# Substitutions in a nanobody designed against an Imm33-like protein

The target is an Imm33-like domain-containing protein from Mycobacteriales.

Target sequence: MWYQREVADSVGLAAELDFPRYDQYAMTCERFASADTVLMHRYAHEEDQSGWYIGYPGDDHDHDEAQLHHAYLYELAVAKPAIIGFLALPPDCSVLVGGGAPLVVRHREPLPVREGSLLATMFGDDQTP

Starting nanobody, numbered sequentially along the chain: QVQLVESGGGLVQAGGSLRLSCAASGRTISYDPMAWFRQAPGKEREFVAAVLLKDITNYADSVKGRFTISRDNAKNTVFLQMNSLKPEDTAVYYCAAKPFTPLSRSESEYDYWGQGTQVTVSS

Here is the predicted structure of the unmutated complex.
């Protein structure tokens, strides 16, 4: 929670935190576990769905059910701890995680990393991949 | 509020090369995934190539190794370098953009489209 708040604050979204429960589902793909870089996107959500898709960014995402499946958020977080800081970002956020400084996009606009913030400290001044 | 305009099409002999450009105007789309599709006469529009970021790309099997998609985020432009062109590459080529989600070959995922540019490869 503290970490997720500091990450959200780094991109100006601390007032819009949307904490998921550990037992909510996310959608993922078969290549999630092997991917060095994952793309996260949060859809509108309710009840037992977190709204998150977390998976490999470079495949045809027009997946049928055989290529997509549900997983508990805690399972994905254990497998790739780097996603944890971003899980409280609000709907219509996307994050590219892995392979360098994360890129956060909301409403199709990149969000700048605030100077002196946690993300700026962790990744320096690299604001684009 | 985004307009996509393709350019660089034309007539070329088989084995030749062309470079297509897609310039975006309106809001910045440097982080939108971008794709090229093509449609030959009497056929369905088909996926050619997509780019999410500089290093995250996807290509149709029929163009892999011959075509290269790239983007220049500073110029809000995406390119398609087409080498070793064949008569079957003859088509209208369309540029398209989608929300920042994983790359997709499905045209239904793309909500901004250019008007297309004609590429004709003569034997």
């Amino acid at each position: 929670m503290w970490y997720q708040r500091e990450v959200a604050d780094s991109v100006g979204l601390a007032a819009e935190l949307d904490f998921p429960r550990y037992d909510q589902y996310a959608m993922t793909c078969e290549r999630f576990a092997s991917a060095d870089t994952v793309l996260m996107h949060r859809y509108a959500h309710e009840e037992d769905q977190s709204g998150w898709y977390i998976g490999y960014p470079g495949d045809d995402h027009d997946h049928d059910e055989a290529q997509l499946h549900h997983a508990y958020l805690y399972e994905l977080a254990v497998a790739k701890p780097a996603i944890i800081g971003f899980l409280a970002l609000p709907p219509d956020c996307s994050v590219l995680v892995g392979g360098g400084a994360p890129l956060v996009v909301r409403h199709r606009e990149p969000l700048p990393v605030r100077e002196g913030s946690l993300l700026a400290t962790m990744f320096g001044d690299d604001q684009t991949p | 509020q985004v307009q996509l305009v393709e350019s660089g099409g034309g007539l070329v002999q088989a084995g030749g090369s062309l470079r297509l450009s897609c310039a975006a105007s309106g809001r910045t789309i440097s982080y939108d995934p971008m794709a090229w599709f093509r449609q030959a006469p009497g056929k369905e529009r088909e996926f050619v190539a997509a780019v999410l970021l500089k290093d995250i790309t996807n290509y149709a099997d029929s163009v892999k190794g011959r075509f290269t998609i790239s983007r220049d985020n500073a110029k809000n432009t995406v390119f398609l370098q087409m080498n070793s062109l064949k008569p079957e590459d003859t088509a209208v080529y369309y540029c398209a953009a989608k929300p920042f989600t994983p790359l997709s070959r499905s045209e239904s995922e793309y909500d901004y489209w250019g008007q297309g540019t004609q590429v004709t490869v003569s034997s």

All structures and binding effects described here are computed predictions, and none has been measured.

## Trial 1: T28S and L52D

For T to S at position 28 with L to D at position 52, the model expects binding to fall sharply. Binder T28 in CDR1 only grazes the target, whereas L52 in CDR2 packs against target P57. A charged aspartate plausibly suits that nonpolar ring poorly, but the variant has no reliable pose to inspect. The starting design remains the parent, the best design so far.

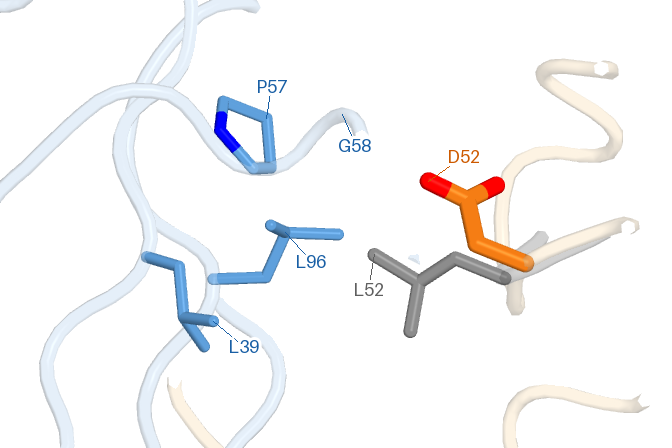
L to D at position 52 beside target L39, P57, G58 and L96, with the old side chain gray, the new one orange and target residues blue. In every panel, a dashed line is a polar contact in that particular model; only those that persist from model to model count as bonds in the text.

## Trial 2: F100Y and S104F

Following F to Y at position 100 and S to F at position 104, both in CDR3, the binder is predicted to bind less tightly. Binder F100 lies on target strand residues L39, S94, L96, L103 and V105. Tyrosine adds a backbone hydrogen bond to target H41 but loses the last three contacts, perhaps because its hydroxyl suits this hydrophobic patch poorly. Position 104 stays peripheral, while binder L103 loses its backbone bond to target P57. Neither substitution is kept.

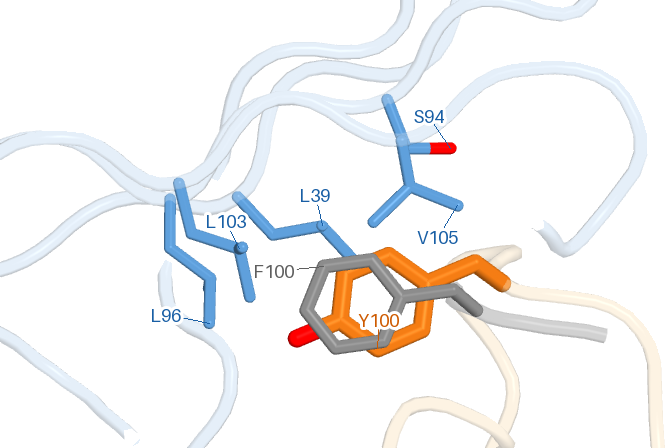
F to Y at position 100, with target L39, S94, L96, L103 and V105.

## Trial 3: T101I and R105Y

Grafting T to I at position 101 and R to Y at position 105 onto the parent greatly loosens its predicted grip. In the parent's CDR3, T101 rests against target H41, and R105 packs and hydrogen-bonds with target D60. Tyrosine removes a positive charge beside an acidic loop, and isoleucine may crowd the histidine. With no dependable pose, both explanations are tentative.

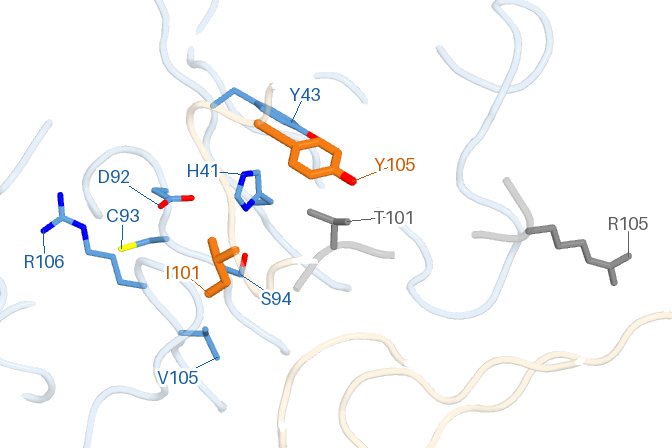
T to I at position 101 and R to Y at position 105, laid onto the parent's pose near target H41, Y43, S94 and V105.

## Trial 4: F100L and T101G

In the variant with F to L at position 100 and T to G at position 101, the modelled interaction is disfavoured. Leucine keeps the backbone bond to target S94 and all of the phenylalanine's packing except that with target L103. Glycine gives up target H41 and may make CDR3 more flexible. Binder K98 also loses its backbone bond to target R108. The parent stands.

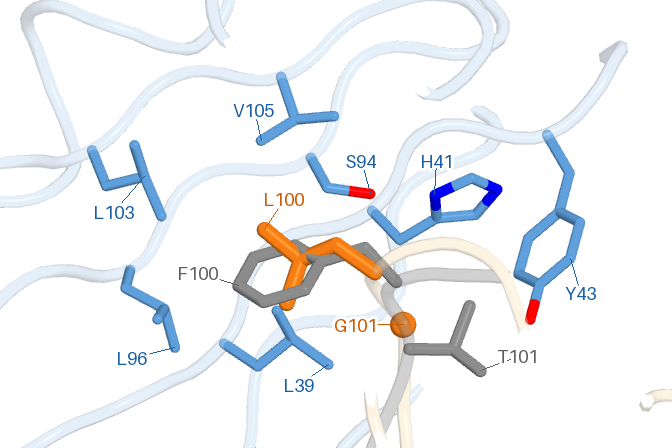
F to L at position 100 and T to G at position 101, with target L39, H41, S94 and L96.

## Trial 5: S30G and F100L

Under S to G at position 30 and F to L at position 100, predicted binding is better. Position 30 in CDR1 has no stable contact before or after. Binder L100 holds target L39, S94 and V105, fewer partners than phenylalanine had, while binder I56 gains target Y56. These contacts do not readily explain the gain. The comparison with trial 4 suggests that G101 was the liability there, although G30 may also help here. This variant becomes the parent.

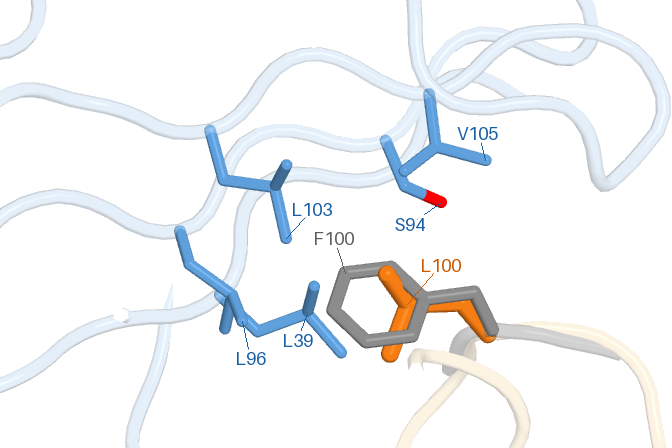
F to L at position 100, with target L39, S94, L96, L103 and V105.

## Trial 6: L52D and S106R

For L to D at position 52 with S to R at position 106, the model expects binding to fall. In CDR3, arginine replaces a serine that hardly reaches target D60 and forms a salt bridge with target D62. However, binder D52 and P102 no longer pack on target P57, and binder N58 loses its bond to target G58. The new ion pair apparently cannot offset these losses, and the pair is dropped.

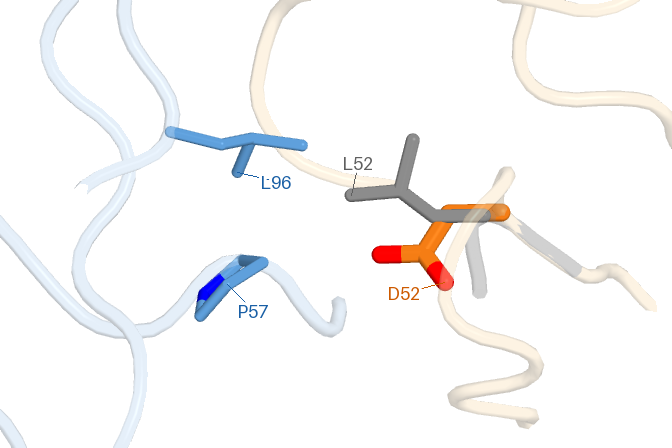
L to D at position 52, with target P57 and L96.

## Trial 7: T101S and S106R

Following T to S at position 101 and S to R at position 106, the binder is expected to bind far less tightly. Binder R106 hydrogen-bonds to the backbone of target D62. Serine, lacking threonine's methyl group, loses target H41, and neighbouring binder L100 loses its backbone bond to target S94. As in trial 4, a smaller residue at 101 may leave CDR3 poorly seated. The parent is unchanged.

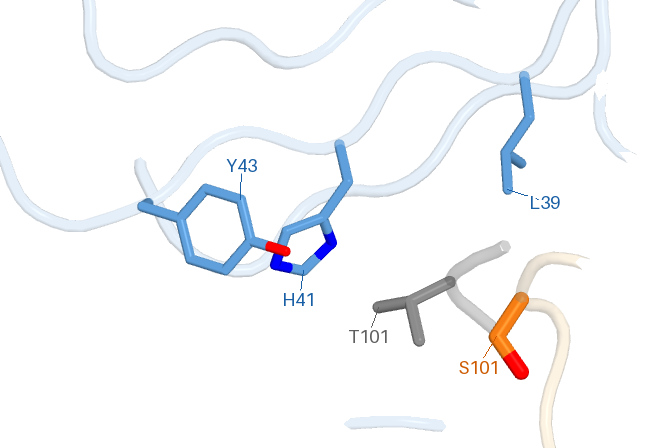
T to S at position 101, with target L39, H41 and Y43.

## Trial 8: L52N and N58L

Grafting L to N at position 52 and N to L at position 58 onto the parent loosens its computed grip. Binder N52 scarcely meets target P57, so even an uncharged polar group fails to reproduce leucine's packing. Binder L58 cannot make the side-chain hydrogen bonds that N58 forms with target D64 and the G58 backbone. Either CDR2 mismatch could be responsible, and neither is retained.

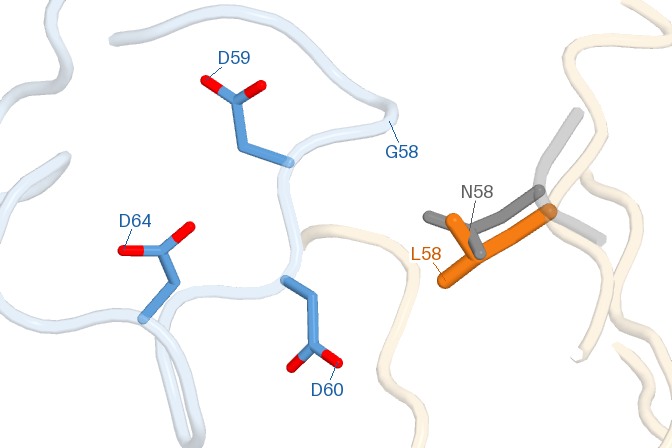
N to L at position 58, with target G58, D59, D60 and D64.

## Trial 9: A97G and D111E

In the variant with A to G at position 97 and D to E at position 111, the predicted interaction is strongly disfavoured. Both sit at the base of CDR3, where binder A97 has only slight contact with target R108 and glycine has none. Binder E111 preserves the salt bridge to R108, but binder D32 loses its own, and binder R27 loses its hydrogen bond there. Retaining charge seems insufficient if the surrounding geometry changes. The parent stays.

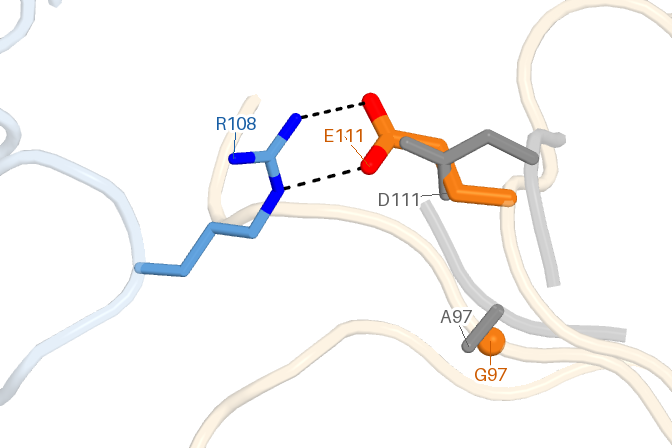
A to G at position 97 and D to E at position 111, with target R108.

## Trial 10: R27W and P99F

Under R to W at position 27 and P to F at position 99, modelled binding is much worse. Despite their like charges, binder R27 in CDR1 packs against target R108 and hydrogen-bonds to its backbone. Tryptophan makes no lasting contact. Binder F99 still touches R108, but removing proline may relax CDR3, whose P102 loses target P57. Both substitutions are discarded.

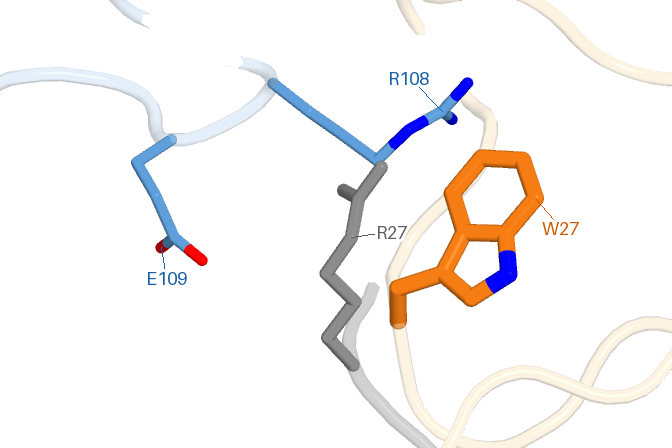
R to W at position 27, with target R108 and E109.

## Trial 11: K98A and L103I

For K to A at position 98 with L to I at position 103, the model expects a steep fall in binding. In the parent's CDR3, K98 only brushes target R108, while L103 packs on target G58 and makes a backbone bond with target P57. Isoleucine branches nearer the backbone and could disturb that pairing, but no trustworthy pose is available to check this. The parent remains.

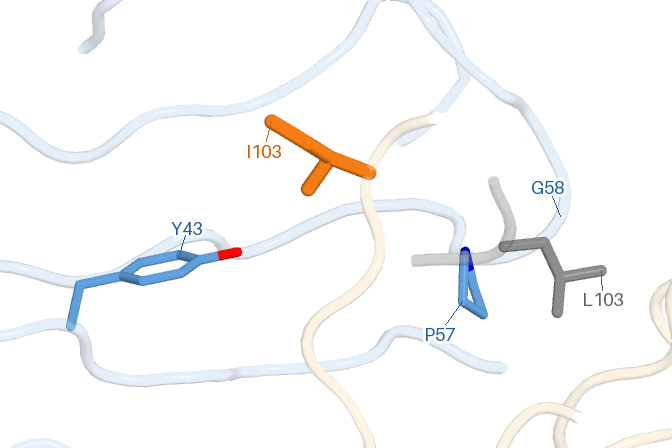
L to I at position 103, laid onto the parent's pose beside target Y43, P57 and G58.

## Trial 12: P102I and Y112S

Following P to I at position 102 and Y to S at position 112, predicted binding is far weaker. Binder P102 in CDR3 fits against target L39, Y53 and P57. Isoleucine keeps Y53 and reaches target Y43 but loses the other two. Binder S112 lacks the ring that Y112 lays against target R108. The pair weakens packing at two separate sites, so either could matter, and it is not kept.

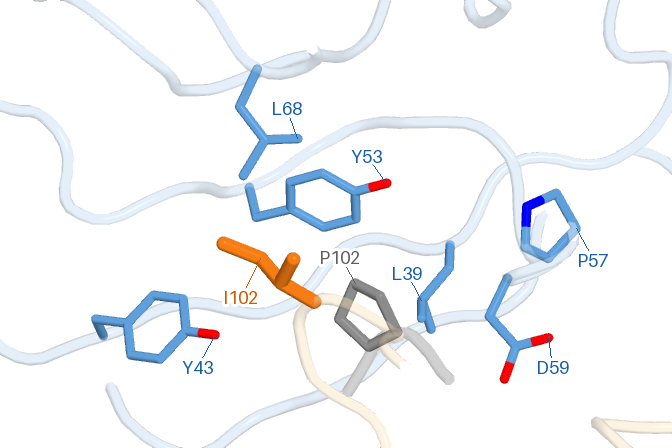
P to I at position 102, with target L39, Y43, Y53 and P57.

## Trial 13: L53P and S106R

Grafting L to P at position 53 and S to R at position 106 onto the parent improves its predicted grip. Binder L53 in CDR2 only skims the target, whereas proline packs against target L96, L103 and P129. Binder Y31 and K54 gain hydrogen bonds to the backbones of target Q127 and A101, respectively. Binder R106 has no steady partner here, so proline, perhaps by shaping CDR2, is the likelier contributor, though it is not tested alone. This variant becomes the parent.

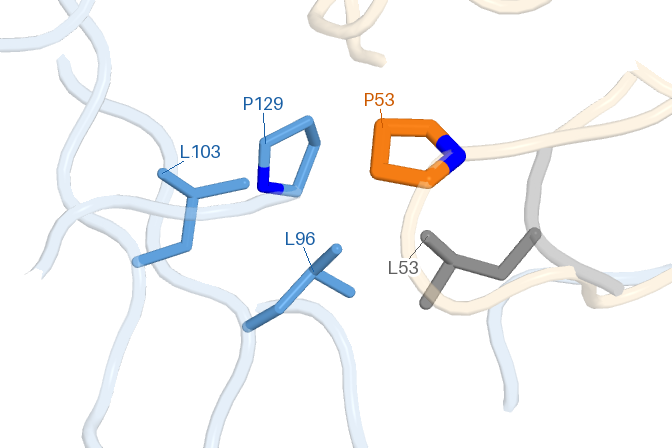
L to P at position 53, with target L96, L103 and P129.

## Trial 14: D32T and T101V

In the variant with D to T at position 32 and T to V at position 101, the computed interaction is disfavoured. Neutral threonine in CDR1 forfeits the salt bridge from binder D32 to target R108. Valine, similar in shape to the threonine it replaces, keeps target H41. The lost ion pair is the more evident cost, despite a new one between binder R27 and target E109. The parent is retained.

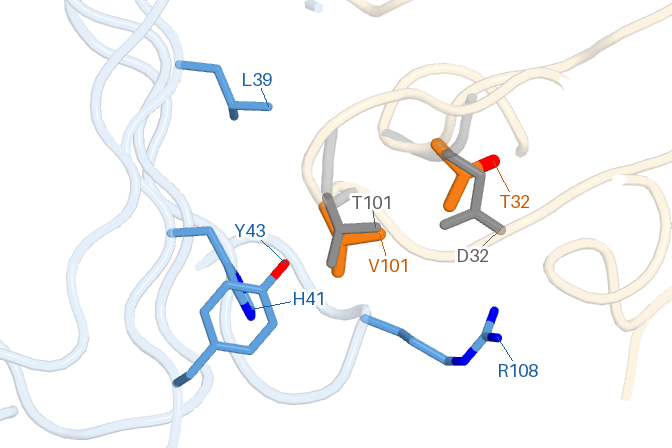
D to T at position 32 and T to V at position 101, with target L39, H41, Y43 and R108.

## Trial 15: D32E and L52N

Under D to E at position 32 and L to N at position 52, predicted binding is worse. Binder E32 maintains the salt bridge to target R108, but N52 again fails to pack on target P57. Binder Y31 and P53 also lose their respective contacts with target Q127 and P129. The recurring loss at position 52 is a plausible cause, although the longer acid may contribute. Neither is carried forward.

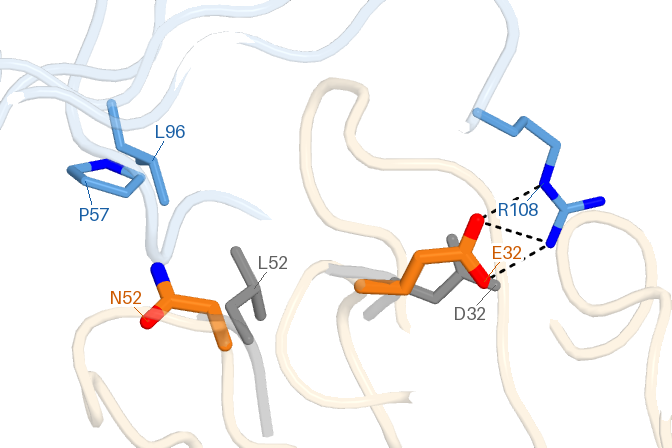
D to E at position 32 and L to N at position 52, with target P57, L96 and R108.

## Trial 16: P33I and K98A

For P to I at position 33 with K to A at position 98, the model expects binding to rise. Position 33 in CDR1 has no steady target contact, and position 98 stays marginal to target R108, so the effect is probably indirect. Removing lysine may ease repulsion near that arginine. Elsewhere, binder R27 gains a salt bridge with target E109, and binder P102 gains target H41 and Y43. Tolerance of A98 here points toward I103 as the problem in trial 11. This variant becomes the parent.

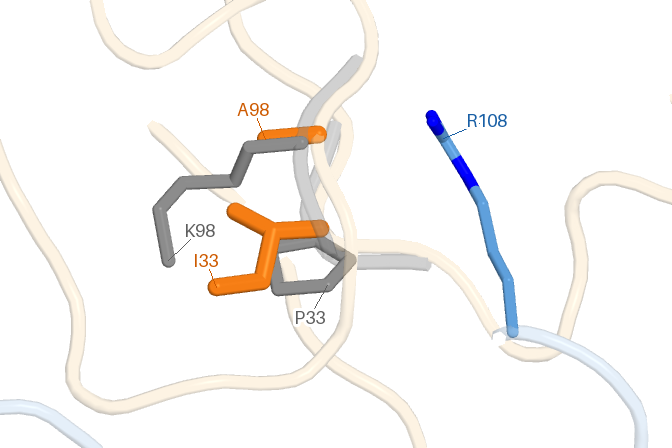
P to I at position 33 and K to A at position 98, with target R108.

## Trial 17: G30S and P53L

Following G to S at position 30 and P to L at position 53, the binder is predicted to bind much less tightly. Both restore starting residues, and the pose shifts. Binder S30 loses glycine's faint contact with target P129, and L53 keeps target L103 but loses L96 and P129. Binder L52 also leaves target P57. This supports a role for proline at 53 without separating it from glycine at 30. The parent is kept.

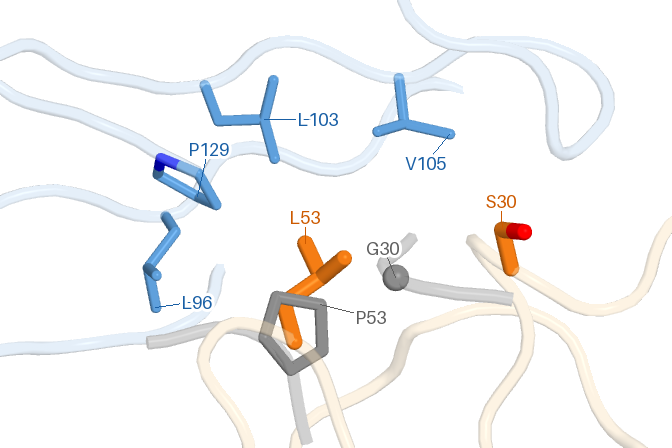
G to S at position 30 and P to L at position 53, with target L96, L103, V105 and P129.

## Final design and target preferences

The best design comes from trial 16 and carries G30, I33, P53, A98, L100 and R106. Its interface is confidently modelled, and its predicted binding is far better than that of the starting design.

Final sequence: QVQLVESGGGLVQAGGSLRLSCAASGRTIGYDIMAWFRQAPGKEREFVAAVLPKDITNYADSVKGRFTISRDNAKNTVFLQMNSLKPEDTAVYYCAAAPLTPLSRRESEYDYWGQGTQVTVSS

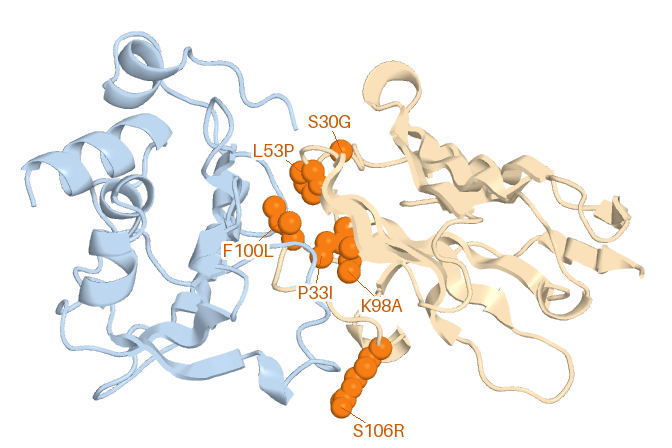
The final complex, with the target pale blue, the binder pale orange and side chains that differ from the start as orange spheres.

The predictions favour nonpolar packing on the target's strands: binder L100 against target L39, S94 and L96, binder P53 against target L96 and L103, and binder T101 and P102 beside target H41. Around target R108, they favour aspartates at binder positions 32 and 111, supported by R27, P99 and Y112. Along the target loop from P57 to D62, they favour leucine at binder positions 52 and 103, a hydrogen-bonding asparagine at 58, and arginine at 105 facing target D60.

Since every trial pairs two substitutions, individual preferences remain inferences. The predictions argue against polar residues at binder position 52, tyrosine at 100, shrinking T101, and disturbing the groups around target R108. Even conservative exchanges, such as D to E or L to I, warrant caution at these contacts.